# Minibinder design against a FeoA-like domain

The starting design is a 94-residue minibinder that rests its second and third helices on the target's strands and runs its C-terminal loop alongside one of them. The target is a ferrous iron transporter FeoA-like domain-containing protein from unclassified Candidatus Epulonipiscium.

Target sequence: MQLLEANERVNYRVKSVVGTEEIKSFLSTLGCYENKEIVVLKKTKSNYIVGINGVRYGIDVDIATAIEVI

Starting design: SSLKDEIKELIERAEKAIGKDAEEALSLLKELMDAAGAYLEEIEGEGDDPEADELFDRVFDVAKKVVKKLKEEGVEPKSKLRAYAFSDDDESQQ

All structures and outcomes here are computed predictions, plausible but untested by experiment. Residues belong to the binder unless marked as the target's.

Leu40, Phe56, Phe60 and Phe86 gather around target Ile49. Nearby, Glu41, Glu44 and Asp53 form salt bridges with target Arg56, Arg9 and Lys42, respectively. In the loop, Tyr84 and Phe86 pair backbone to backbone with target Gly58 and Arg56. Each design is made from the best so far, called the parent, and its mutations carry forward only if it replaces that parent.

1. In the Asp61Asn/Arg82Tyr design, predicted binding is weaker than in the parent. Asn61, on helix 3, only grazes target Ser46 and Asn47. In the loop, Arg82 brushes target Phe26, Gly58, Ile59 and Ile63, whereas tyrosine reaches just the glycine. The Gly37 backbone also loses its hydrogen bond to target Arg56. This design cannot separate the two mutations' effects.

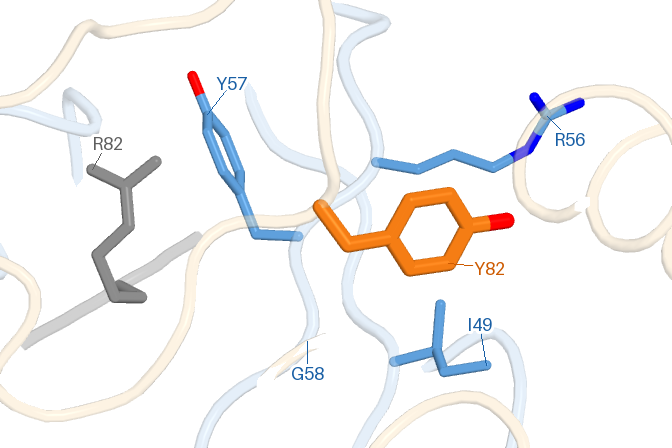
Arg82Tyr near target Ile49, Arg56, Tyr57 and Gly58, with the old binder laid onto the new pose, the old side chain gray, the new one orange and target residues blue. Throughout, dashed lines are the polar contacts of just the one model drawn; a bond that most other predictions lack is treated as absent in the text.

2. The interface of Arg82Tyr/Phe86Val is likely worse than the parent's. Phe86 lies against target Ile49, Arg56 and Tyr57, but valine loses these contacts and the backbone hydrogen bond. Tyr82 finds no lasting partner, and the binder shifts. Valine may be too short for this site, though either mutation could contribute.

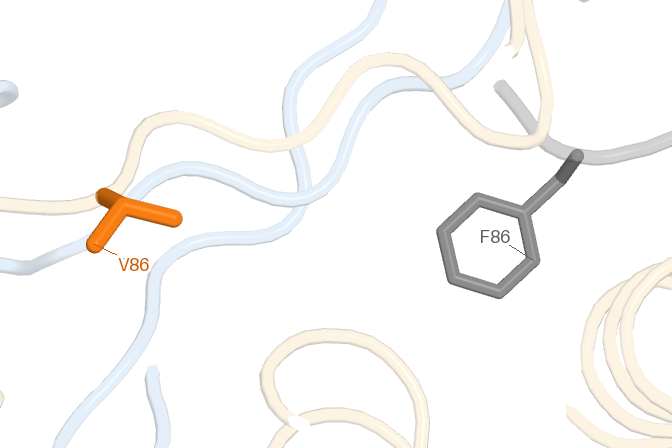
Phe86Val, with the old binder laid onto the new pose and no target residue close enough to draw.

3. Asp61Asn alone is expected to weaken the complex. It removes a negative charge from helix 3, but neither side chain holds a contact with the target. Ile43 slips off target Lys42, yet the contacts offer no clear explanation.

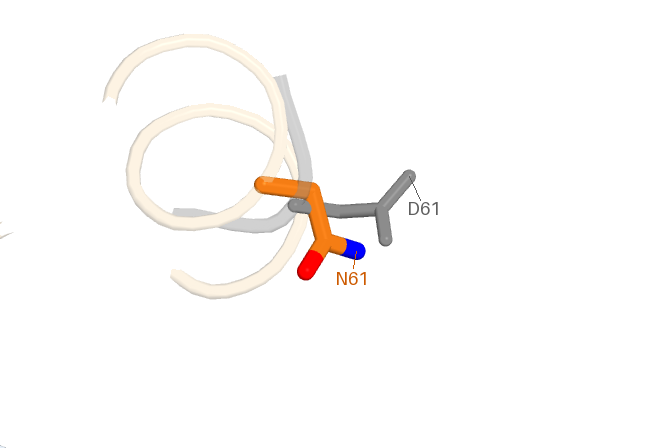
Asp61Asn, with no target residue close enough to draw.

4. If we introduce Glu44Ala, modelled binding stays about the same. The loop glutamate after helix 2 gives up its salt bridge to target Arg9, which alanine hardly reaches. The ion pair may add little, as is common where water competes for the charges.

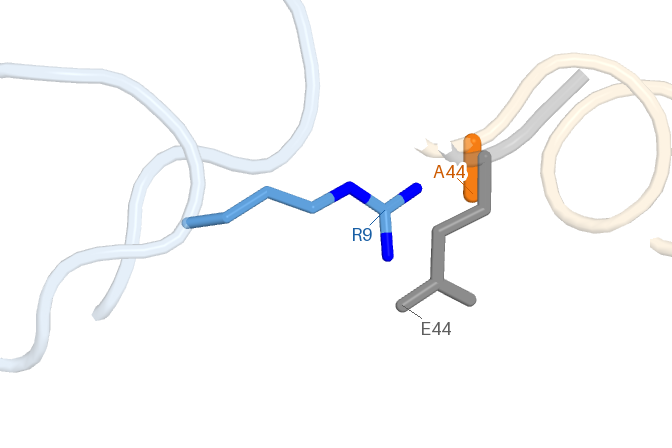
Glu44Ala beside target Arg9.

5. In the Phe56Leu design, the predicted hold on the target is weaker than the parent's. This helix 3 position still meets target Lys42 and Ile49 and adds target Thr44. However, the binder moves, and both Gly37 and Phe86 lose their backbone hydrogen bonds to target Arg56. The larger ring may seat the helix so that distant contacts line up.

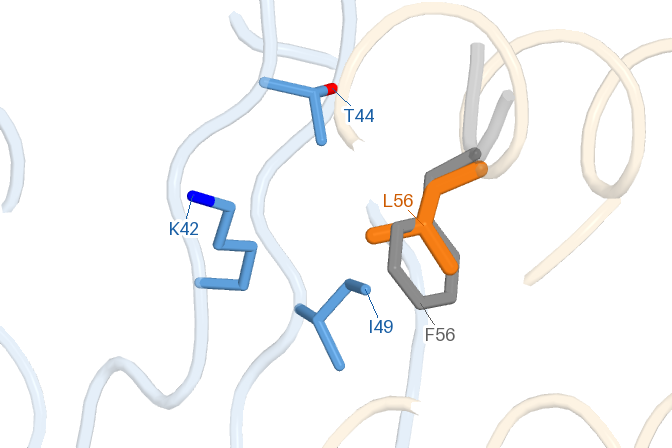
Phe56Leu among target Lys42, Thr44 and Ile49.

6. The interface of Lys64Arg/Tyr84Ile is likely better than the parent's, and this design becomes the parent. On helix 3, position 64 trades a salt bridge with target Asp60 for a hydrogen bond to target Asn47. Ile84 keeps the backbone pairing with target Gly58, and its β-branched side chain may favor the extended shape that pairing needs. Neither mutation can be credited alone.

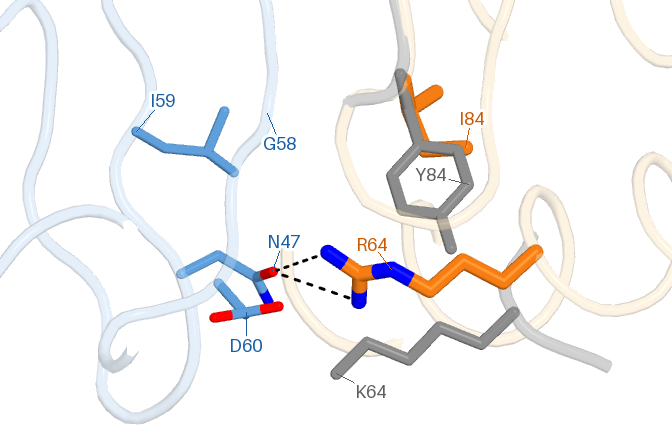
Lys64Arg/Tyr84Ile with target Asn47, Gly58, Ile59 and Asp60.

7. Arg64Asn/Ile84Pro is expected to weaken the complex. Asn64, probably too short, loses the hydrogen bond to target Asn47. Pro84 retains a backbone bond to target Gly58, but its ring may constrain the loop, where Arg82 comes away from target Ile63. The cost could come from either position.

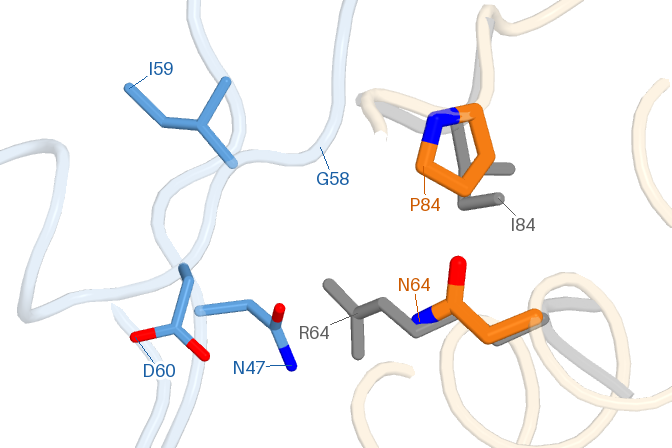
Arg64Asn/Ile84Pro with target Asn47, Gly58, Ile59 and Asp60.

8. With Ala83Arg, the prediction is looser binding. The loop alanine sits against Phe26 and Leu30 on a target helix. Arginine keeps target Leu30, meets target Tyr57 and hydrogen-bonds to the backbone of target Thr29, but leaves target Phe26. Neighboring Arg82 loses target Phe26 and Ile63, suggesting that a long, charged side chain displaces the loop from this hydrophobic patch.

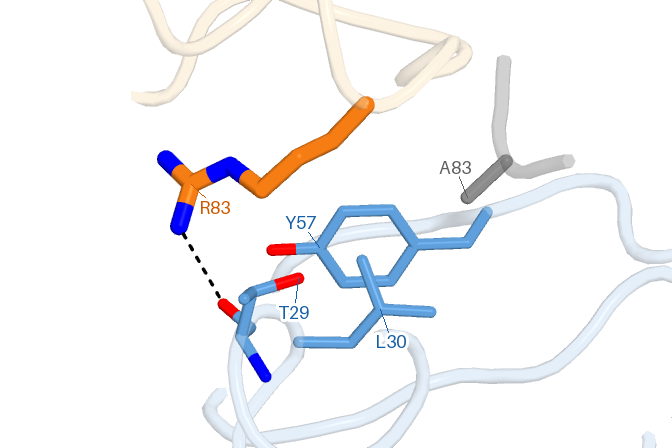
Ala83Arg near target Thr29, Leu30 and Tyr57, with the old binder laid onto the new pose.

9. In the Phe86Leu design, computed binding is about as strong as in the parent. Leucine loses target Tyr57 but still rests on target Ile49 and Arg56, with the backbone hydrogen bond intact. A branched hydrophobic side chain of this length apparently does most of the ring's work.

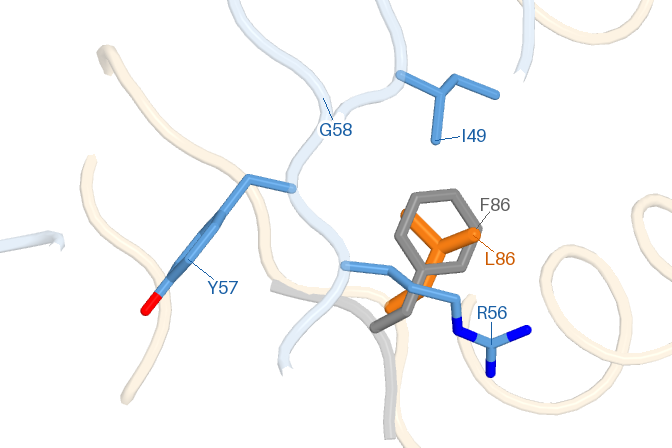
Phe86Leu with target Ile49, Arg56, Tyr57 and Gly58.

10. Ala83Lys likely gives a worse interface than the parent's. Lysine keeps alanine's contacts with target Phe26 and Leu30 and adds target Tyr57, while Phe86 loses its own contact with that tyrosine. As with arginine, extra length and charge seem poorly suited to this patch.

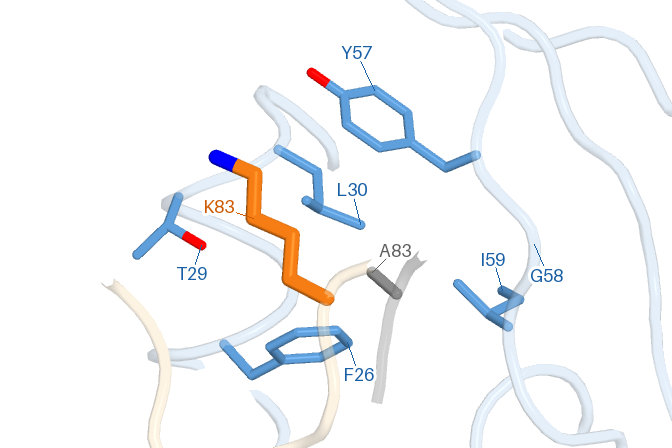
Ala83Lys amid target Phe26, Thr29, Leu30 and Tyr57.

11. Phe56Asp/Ala83His is expected to weaken the complex greatly. The binder can no longer be placed reliably, so its new contacts are unknown. Aspartate puts a charge where a ring lay against target Lys42 and Ile49, and histidine adds bulk where alanine met target Phe26 and Leu30. Both plausibly disrupt nonpolar packing.

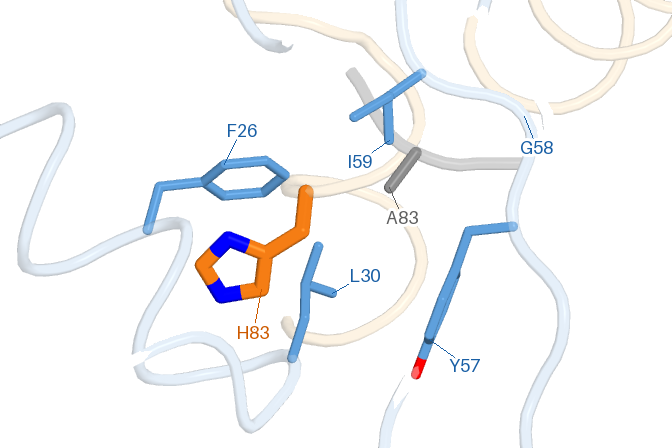
Ala83His laid onto the parent's pose, near target Phe26, Leu30, Tyr57, Gly58 and Ile59.

12. If we introduce Glu41Leu/Asp53Ser, predicted binding holds roughly steady. Helices 2 and 3 lose salt bridges to target Arg56 and Lys42, respectively. Leu41 only skims that arginine, while Ser53 stays against target Thr44 and hydrogen-bonds to the backbone of target Lys45. Either the bridges matter little or the new bond compensates.

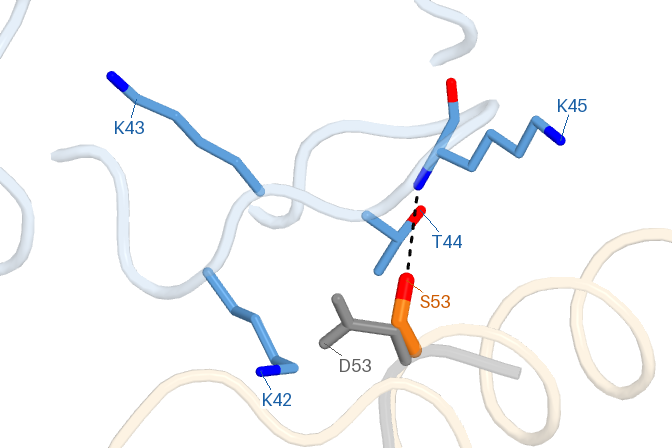
Asp53Ser beside target Lys42, Lys43, Thr44 and Lys45.

13. In the Ala85Arg design, modelled binding is stronger than in the parent, and the mutation is carried forward. Alanine at this loop position touches only target Tyr57, whereas arginine also covers target Val55. No salt bridge appears, so the benefit probably comes from the long side chain lying across the target strand.

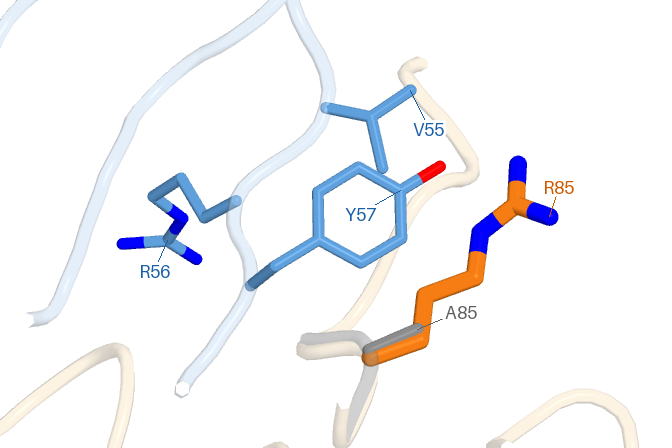
Ala85Arg with target Val55, Arg56 and Tyr57.

14. Glu44Ala on this new parent likely gives an interface of about equal quality. Alanine stays against target Arg9 but cannot form glutamate's salt bridge. As in design 4, that charge pair looks dispensable.

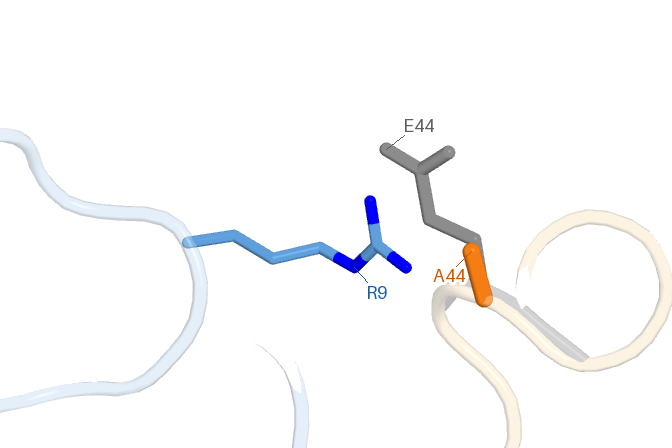
Glu44Ala next to target Arg9.

15. Phe60Leu is expected to strengthen the complex, and this design becomes the parent. On helix 3, leucine keeps the ring's contacts with target Asn47 and Gly58 and drops the one with target Ile49. A smaller hydrophobic side chain may fit more easily against the strands, though the contacts alone do not explain the gain.

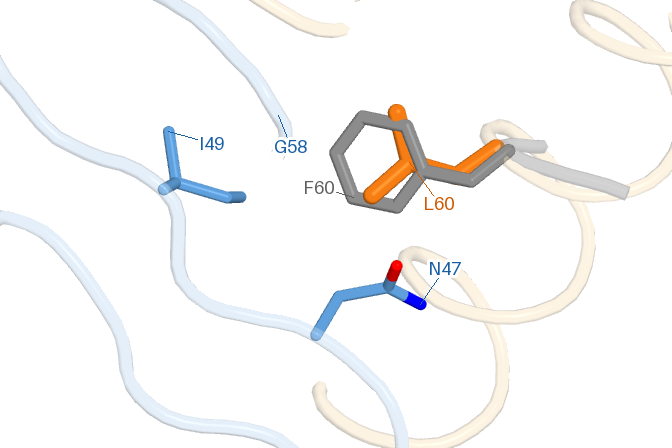
Phe60Leu with target Asn47, Ile49 and Gly58.

16. With Arg82Tyr, the prediction is much looser binding. In this parent, Arg82 lies against target Phe26 and Ile63 and forms a salt bridge with target Asp60. Tyrosine makes only glancing contacts, and Lys80 moves from target Phe26 to target Asp60 and Asp62. Arginine seems to suit this site by offering both a nonpolar stem and a positive tip.

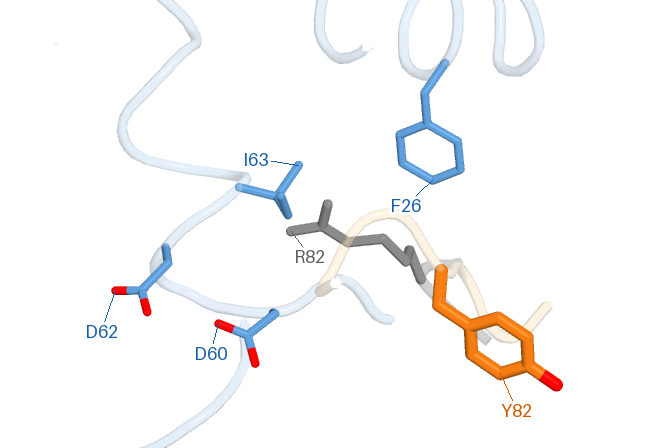
Arg82Tyr among target Phe26, Asp60, Asp62 and Ile63.

17. In the Leu10Ala/Asp61Asn design, computed binding is weaker than in the parent. Neither position engages the target steadily before or after, although Asp53 comes off target Thr44. Shrinking Leu10 in helix 1 might loosen the binder's own packing and affect the interface indirectly.

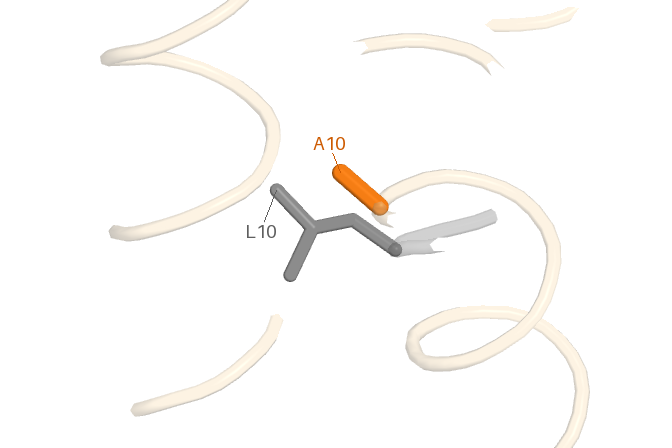
Leu10Ala, with no target residue near enough to show.

18. Asp61Asn alone likely gives an interface about as good as this parent's. Position 61 again has no lasting target contact with either side chain. This points to Leu10Ala, alone or in combination, as the liability in design 17. Comparison with design 3 suggests that the cost of Asp61Asn depends on the parent.

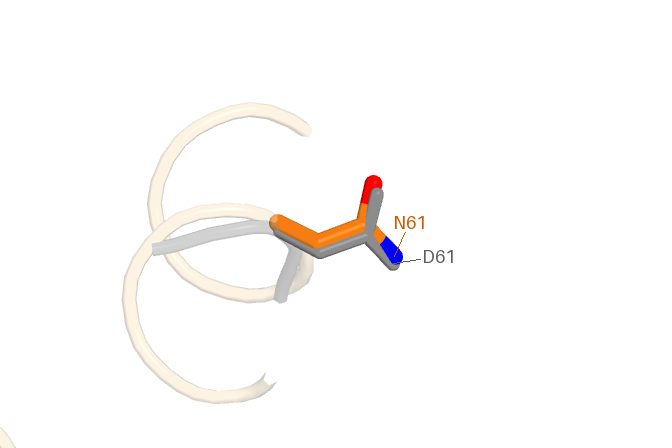
Asp61Asn, with no target residue near enough to show.

19. Phe86Met is expected to weaken the complex. Methionine keeps target Ile49 and the backbone hydrogen bond, but no longer packs against target Arg56 or Tyr57, and Ala83 also loses that tyrosine. Leucine, tolerated in an earlier parent, retains the packing on target Arg56, so that contact may be the important difference.

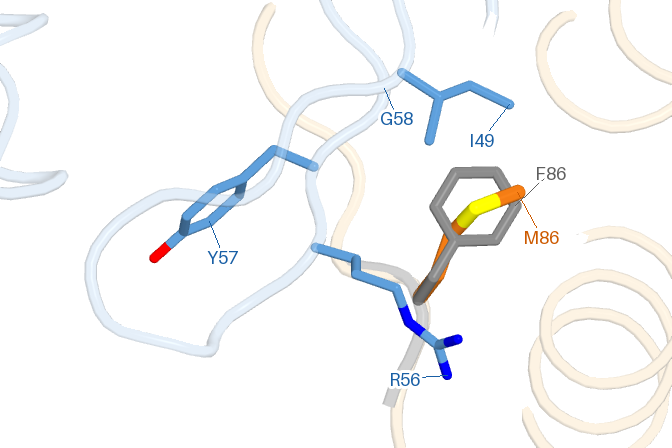
Phe86Met with target Ile49, Arg56, Tyr57 and Gly58.

The best design overall is design 15, which carries Phe60Leu/Lys64Arg/Tyr84Ile/Ala85Arg. Its interface is confidently modelled and is predicted to be far better than that of the starting design.

Final design: SSLKDEIKELIERAEKAIGKDAEEALSLLKELMDAAGAYLEEIEGEGDDPEADELFDRVLDVARKVVKKLKEEGVEPKSKLRAIRFSDDDESQQ

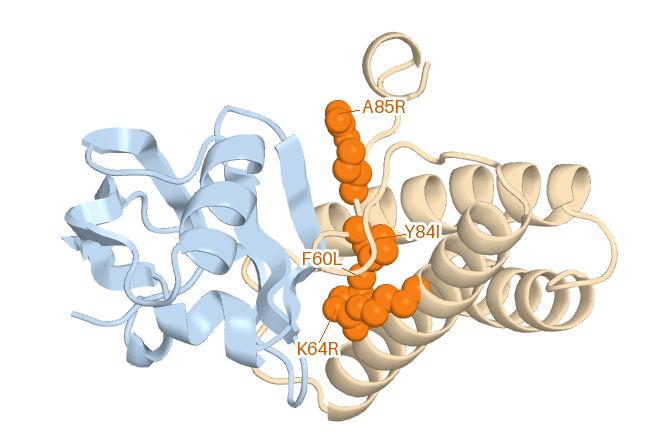
The whole final complex, with the target pale blue, the binder pale orange and the side chains that differ from the start as orange spheres.

The predictions favor a binder that combines hydrophobic packing around target Ile49 with a loop paired to the backbone of target Arg56 and Gly58. On helix 3, they prefer phenylalanine at 56 and the smaller leucine at 60. Arg64, which reaches target Asn47, and β-branched Ile84 are supported as a pair. In the loop, they favor arginine at 82 to span target Phe26, Ile63 and Asp60, a small alanine at 83, and arginine at 85 across target Val55 and Tyr57. Position 86 does best with phenylalanine or leucine against target Ile49 and Arg56.

The salt bridge from Glu44 appears optional, and those from Glu41 and Asp53 replaceable. The predictions argue against long or bulky residues at 83, tyrosine at 82, leucine at 56 and methionine at 86. On the less direct evidence of paired mutations, they also disfavor aspartate at 56, valine at 86, Arg64Asn/Ile84Pro and trimming Leu10.